The target is the nucleoid-associated protein BARBAKC583_1239: MNDMTNIMKKAKEMQQKMQQIQDEMVNLKVTGTAGGGLVSITLNGQNIISEVKIDPSLIKPEESEILEDLIMAAHNEAKEKISTAMAEKTQNITAGLPIPPGFKLPFS

The starting nanobody, numbered sequentially along its chain, is: EVKLVESGGGLVQPGGSLRLSCAASGSLSSFVLTGWYRQTPGKQRDLVADILKNGKEVYGDSVKGRFTISRDNTKNTVYLQMNSLKPEDTAVYYCYGLARGGRKYWGQGTQVTVSS

Backbone model:
Amino acid sequence: MNDMTNIMKKAKEMQQKMQQIQDEMVNLKVTGTAGGGLVSITLNGQNIISEVKIDPSLIKPEESEILEDLIMAAHNEAKEKISTAMAEKTQNITAGLPIPPGFKLPFS
Amino acid sequence: EVKLVESGGGLVQPGGSLRLSCAASGSLSSFVLTGWYRQTPGKQRDLVADILKNGKEVYGDSVKGRFTISRDNTKNTVYLQMNSLKPEDTAVYYCYGLARGGRKYWGQGTQVTVSS
Repeated sequence: MNDMTNIMKKAKEMQQKMQQIQDEMVNLKVTGTAGGGLVSITLNGQNIISEVKIDPSLIKPEESEILEDLIMAAHNEAKEKISTAMAEKTQNITAGLPIPPGFKLPFS
Repeated sequence: EVKLVESGGGLVQPGGSLRLSCAASGSLSSFVLTGWYRQTPGKQRDLVADILKNGKEVYGDSVKGRFTISRDNTKNTVYLQMNSLKPEDTAVYYCYGLARGGRKYWGQGTQVTVSS
């Protein structure tokens, strides 16, 4: 059995999977909402906000506190969703690969 | 800690009416909004209605014009008046509240069944 060649192939495959995970995280997007959709926030896999939508009924000085609370709630929901989506994506990309002891996967 | 307790569910005929109540153990004024979601088996919870701190009401598309949410701050209670009920309204109805900081509180749910 050619153990060194097999080890090198598996290491290369793991490196390629890690690169694939990183590339796909930039394109991963989730949306959190609050107040039945009055506020929505979209995050990507780098936790960057790519979109904010606010219902015009909240764009008034007297509604500022409610708007602030709904923004926080929408963002917190998006954070929960992106964490779940990143874990699922990582698991799917690395499915079937033996993970050496001590090897750390990104976003796991 | 705030607890939410639903009541008023039951069996009702198509075209009938039902009123759900949600009693909070703490002040409703501590919530940014309170409202109702519903769930059928195997599906995610769907928005039925929200009432915001400022009194603004938001309804799911399938219930607009038939359901009315209201709030009585002196009784710490949120109501859902359901009129013109249809079999597709059959679900478990959950009261919920959103506190400042994003914490969500859920009741245990009350069954509504619309059937002949």

Every structure and outcome here comes from prediction, not from experiment.

The first mutant is G102L, in CDR3, where the glycine only grazes target N76. What it produces is essentially unaltered predicted binding, so the starting design stays. The leucine lies against target M72, A73 and N76, but binder L98 loses its contact with A73, which may cancel the gain.

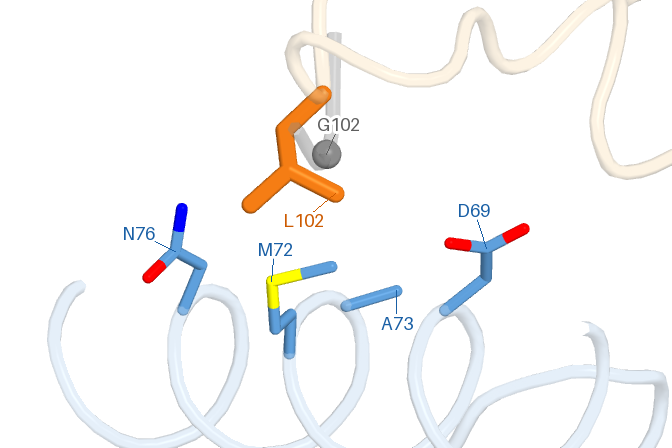
G102L beside target D69, M72, A73 and N76, with the old side chain gray, the new one orange and target residues blue. Throughout, dashed lines are the polar contacts of just the one model drawn; a bond that most other predictions lack is treated as absent in the text.

L98F and R100I come together in CDR3. L98 rests on target A73, and R100 forms salt bridges with target E65 and D69. The modelled mutant is seemingly a weaker binder and is dropped. It has no reliable placement on the target; lost charge pairing and a bulky ring are both plausible causes.

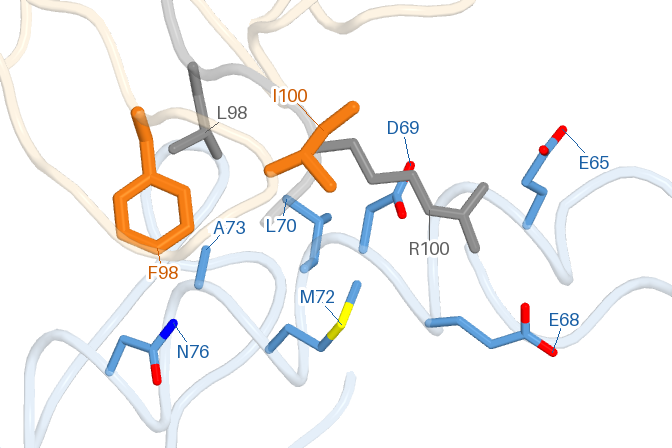
L98F and R100I with target E65, D69, M72 and A73.

Consider N54R, in CDR2, where the asparagine hydrogen-bonds to target E63 and touches I66. It tends to leave predicted binding alone and is not kept. The arginine pairs with E63 and reaches the backbone of target E62, while binder K53 loses I66, so this looks like an even exchange.

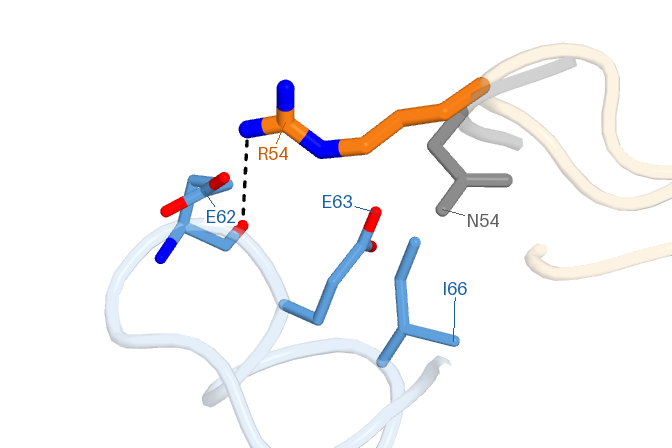
N54R with target E62, E63 and I66.

The next mutant combines L28I, at a CDR1 position without steady target contact, with G102A, at the glycine near target N76. The pair produces tighter predicted binding and becomes the best design so far. A102 sits on target M72 and A73, and the backbone of binder G101 gains a hydrogen bond to target D69, although binder K104 loses its salt bridge to target E77. I28 still makes no steady contact. A methyl group fitting against the helix is a plausible explanation, but neither edit is tested alone.

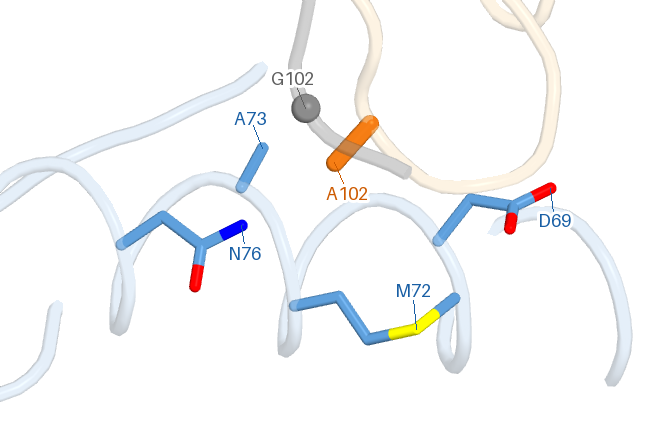
G102A with target D69, M72, A73 and N76.

V32T changes a CDR1 valine that lies against target I66, D69 and L70. Modelled with the target, this mutant is seemingly a stronger binder, and it is carried forward. Threonine keeps the I66 and D69 contacts and adds a hydrogen bond to D69. It has nearly the shape of valine, so its hydroxyl probably satisfies the carboxylate without disturbing the fit.

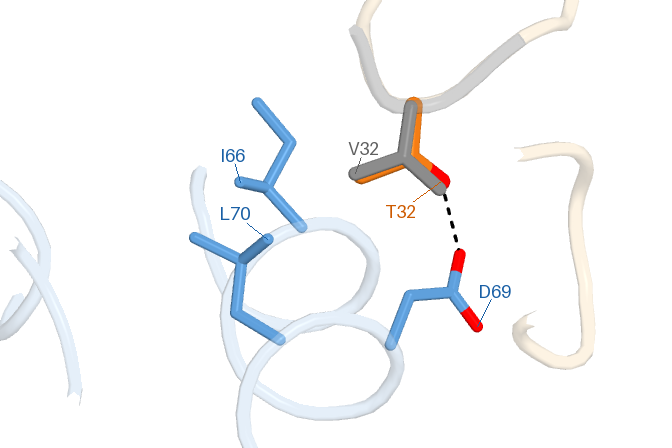
V32T with target I66, D69 and L70.

Take K53R, in CDR2, where the lysine now pairs with target E65 and touches I66. Predicted binding stays about the same, and the edit is not kept. Arginine makes the same contacts, suggesting that either long, positive side chain serves.

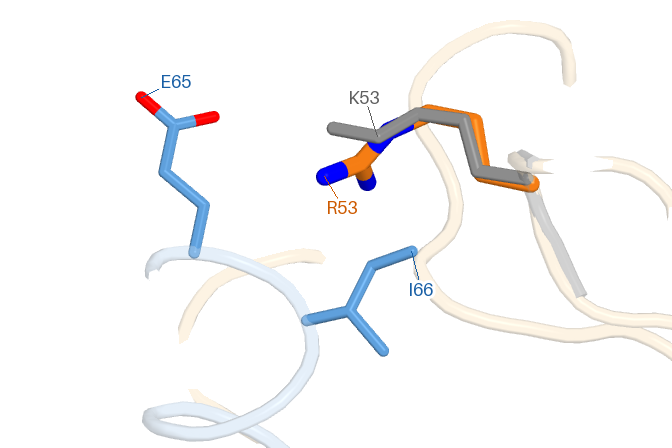
K53R with target E65 and I66.

G101N and A102H alter the CDR3 residues that hydrogen-bond to target D69 through the backbone and rest on M72 and A73, respectively. What they produce is much weaker predicted binding, and both are discarded. N101 has no steady contact, H102 touches M72 and N76 instead of A73, and binder L52 slips off target L38. The larger residues may shift the whole nanobody.

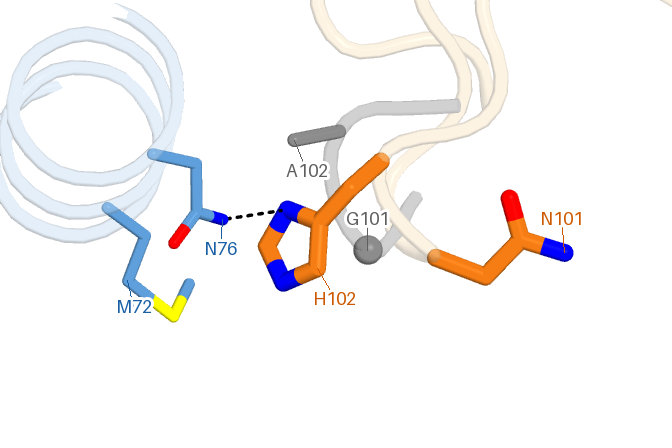
G101N and A102H with target M72 and N76, the old binder overlaid on the new pose.

T32Y and R100H replace the threonine bonded to target D69 and the arginine that now pairs with target E65, E68 and D69. The modelled mutant is seemingly a far weaker binder and is set aside. Its position on the target is uncertain. Tyrosine may be too large, and histidine, shorter and mostly neutral, is probably a poor substitute for arginine.

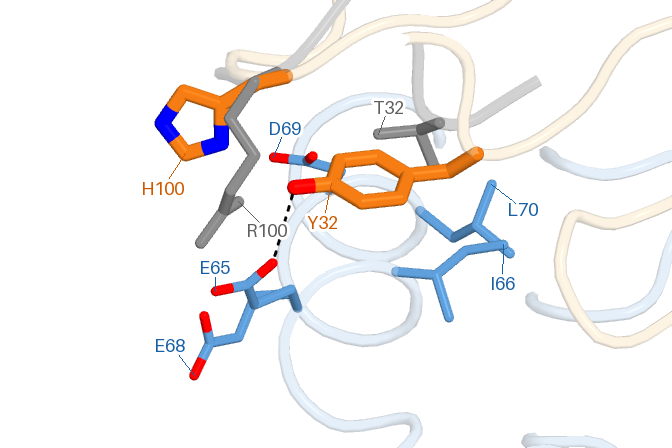
T32Y and R100H with target E65, I66, E68, D69 and L70.

Consider D50T with R100F. D50, in CDR2, hydrogen-bonds to the backbone of target G36, while R100 faces the acidic patch. The pair tends to worsen predicted binding and is dropped. T50 only brushes target G35 and G36, and F100 hardly reaches D69. Polar interactions vanish at both sites, and either loss could be responsible.

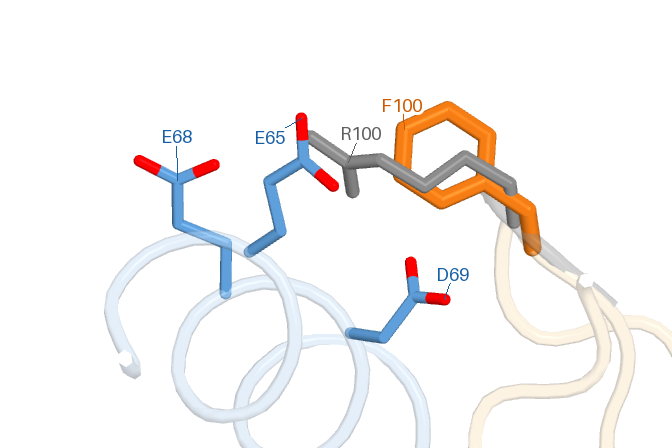
R100F with target E65, E68 and D69.

L52K and L98K replace the CDR2 leucine on target L38 and the CDR3 leucine on target A73. The result is far weaker predicted binding, and neither is kept. No dependable pose emerges, but burying charges against these nonpolar residues would be expected to be costly.

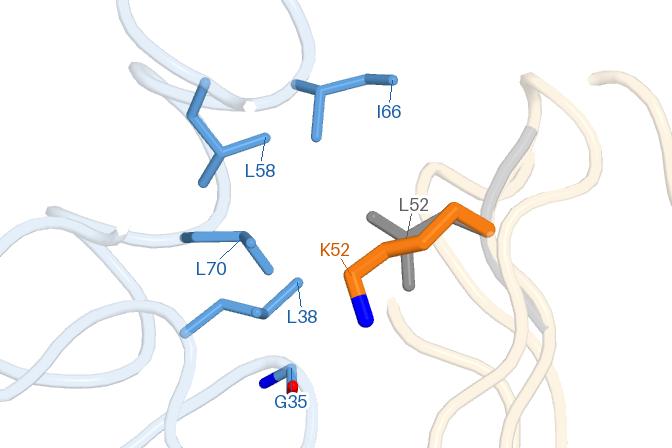
L52K overlaid on the earlier design's pose, with target G35, L38, L58, I66 and L70.

T32K alone replaces the threonine that touches target I66 and bonds to D69. In the model this mutant is a much weaker binder, so threonine stays. The lysine gains a salt bridge to target E65 but gives up the D69 hydrogen bond, and binder K53 loses both E65 and I66. A long side chain here apparently displaces its neighbour, so even a complementary charge does not pay.

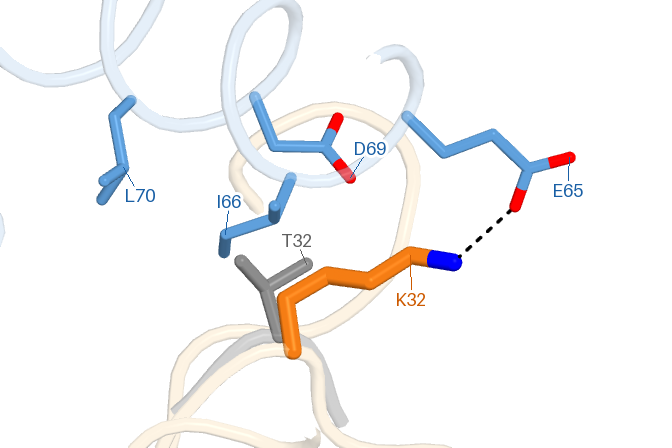
T32K with target E65, I66, D69 and L70.

Next, take L98Y and G101K, at the leucine on target A73 and the glycine bonded to target D69. They greatly worsen predicted binding and are discarded. Y98 still touches A73, but K101 has no steady contact, and binder A102 comes off target M72 and A73. Added bulk probably lifts CDR3 from the helix.

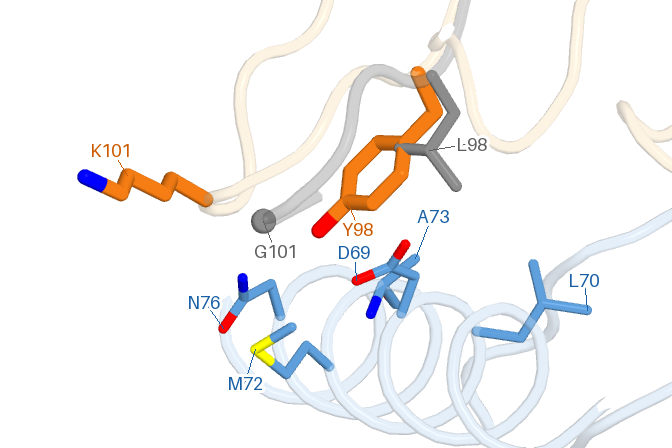
L98Y and G101K with target D69, L70, M72, A73 and N76.

D50K and R100K put lysines in place of the aspartate bonded to target G36 and the arginine among target E65, E68 and D69. What this produces is far weaker predicted binding, with no trustworthy pose, and the mutant is dropped. Keeping a positive charge at 100 does not save the pair, though the charge reversal at 50 could account for the result by itself.

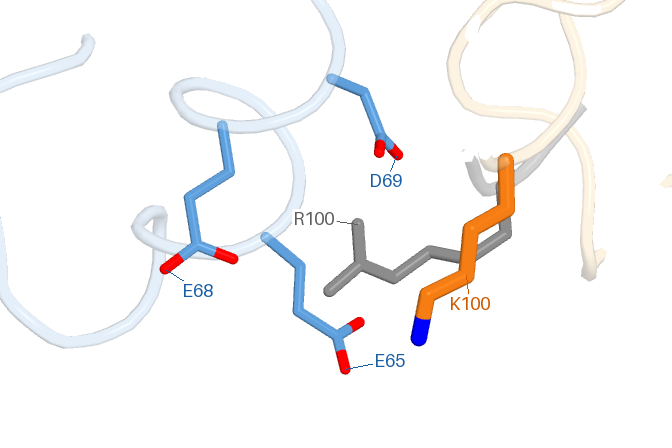
R100K with target E65, E68 and D69.

L33D changes a CDR1 leucine that only skims target G35 and L70, and it comes with K53R, at the lysine on target E65 and I66. The modelled mutant is seemingly a stronger binder and becomes the best design so far. D33 remains marginal, and R53 keeps I66 without the salt bridge. Binder T32 gains target L70, binder K56 gains target S57, and binder D50 trades its hydrogen bond for close contact with target G36. K53R alone made little difference, which points to L33D or the combination, but the contacts offer no clear reason.

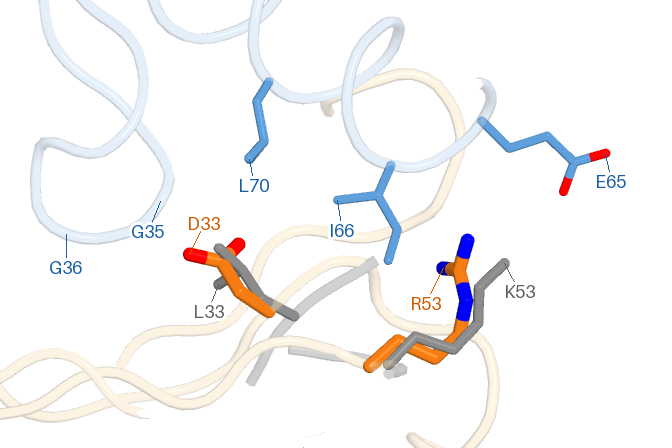
L33D and K53R with target G35, G36, E65, I66 and L70.

Consider L52Y and L98A, which enlarge the residue on target L38 and shrink the one on target A73. Predicted binding falls sharply, and both leucines stay. The mutant cannot be placed with confidence; crowding at one site and a gap at the other are both possible.

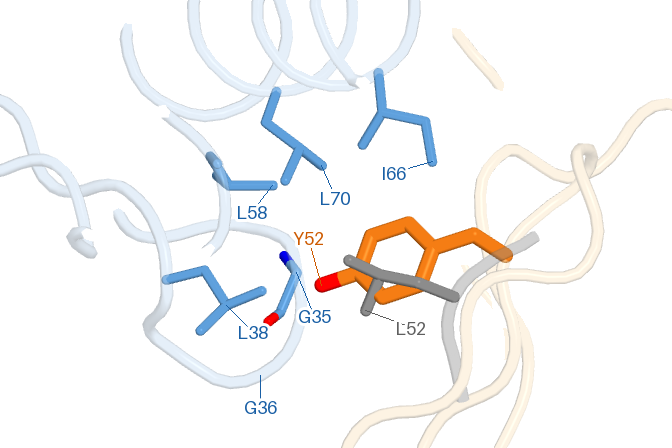
L52Y with target G35, G36, L38, L58, I66 and L70.

T32V removes the hydroxyl bonded to target D69, and K104Q removes a CDR3 lysine that is once again paired with target E77. Together they produce weaker predicted binding and are not kept. V32 retains I66 and D69 but loses the hydrogen bond and L70, while Q104 has no steady contact. This agrees with the earlier gain from threonine, though the lost salt bridge may contribute.

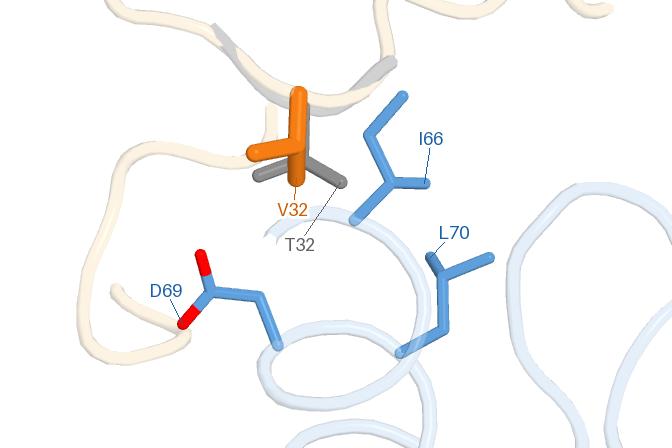
T32V with target I66, D69 and L70.

L52I reshapes the leucine resting on target L38. As modelled, it is seemingly no different as a binder, and leucine stays. Isoleucine touches target G35 and I66 as well as L38, so a similar nonpolar volume appears sufficient, and the extra contacts bring no evident benefit.

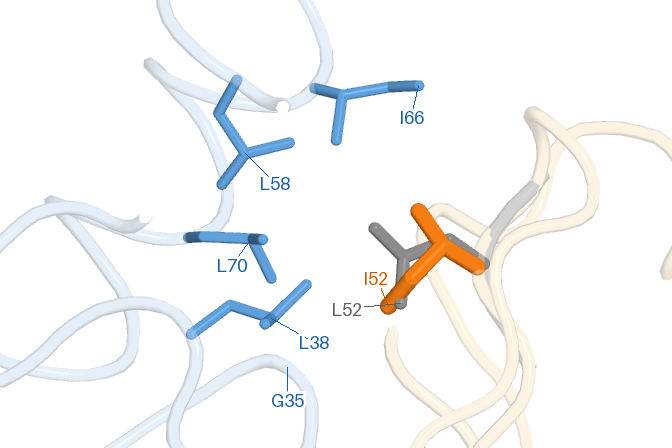
L52I with target G35, L38, L58, I66 and L70.

Take D50G with N54T, in CDR2. D50 lies against target G35 and G36, and N54 hydrogen-bonds to target E63 and touches I66. The pair tends to worsen predicted binding and is dropped. G50 has no steady contact, T54 merely touches E63, and binder L52 loses target L38. The shorter residues probably leave CDR2 less well seated.

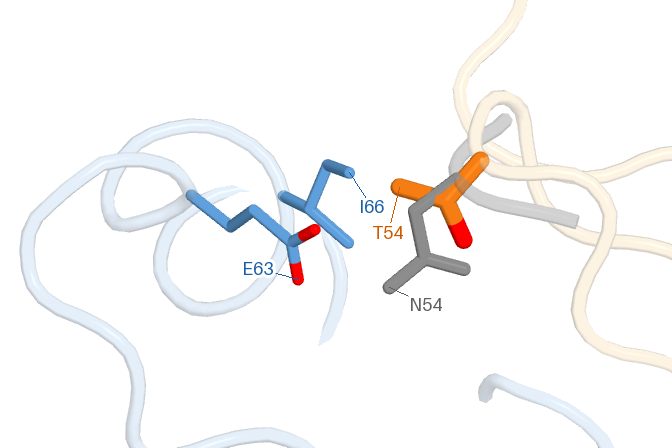
N54T with target E63 and I66.

The best design overall carries L28I, V32T, L33D, K53R and G102A. It is predicted to bind far better than the start, with a confidently modelled interface.

Its sequence is: EVKLVESGGGLVQPGGSLRLSCAASGSISSFTDTGWYRQTPGKQRDLVADILRNGKEVYGDSVKGRFTISRDNTKNTVYLQMNSLKPEDTAVYYCYGLARGARKYWGQGTQVTVSS

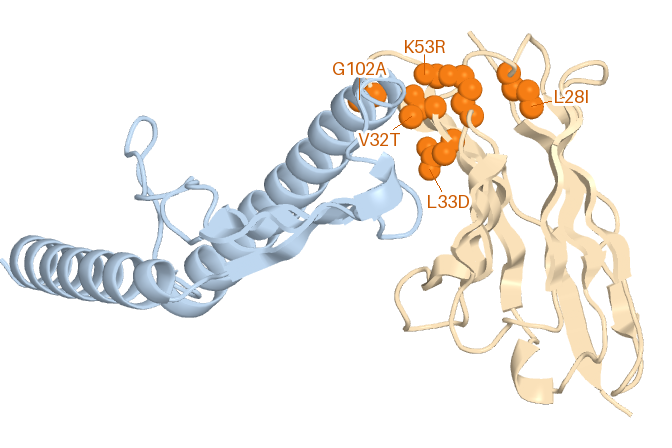
The final complex, with the target pale blue, the binder pale orange and the changed side chains as orange spheres.

The predictions favor a binder that meets the acidic helix around target D69 with closely fitting polar groups and covers the adjacent nonpolar surface with modest side chains. The clearest preference is at binder position 32, for a small residue that hydrogen-bonds to D69 while touching I66: threonine outperforms both valine and lysine.

In CDR3, the favored set is R100 against target E65 and D69, G101 with its backbone bonded to D69, A102 on M72 and A73, L98 on A73, and K104 near E77. Every mutant that replaces L98, R100 or G101 fares worse, although always with a second edit present.

In CDR2, the models favor leucine or isoleucine at 52 on target L38, lysine or arginine at 53 beside I66, and asparagine or arginine at 54 to bond with E63. D50 beside the target's G35–G36 loop is worth retaining, again on the evidence of paired edits, as is D33, whose role is unexplained. Binder L47, K56 and V58 also cover the region around target G36 and L38 but are untested.

The changes to avoid, as far as these predictions go, are long or bulky residues at 32 and 101, rings or charges in place of the leucines at 52 and 98, and added positive charge that costs existing contacts, however acidic the target looks.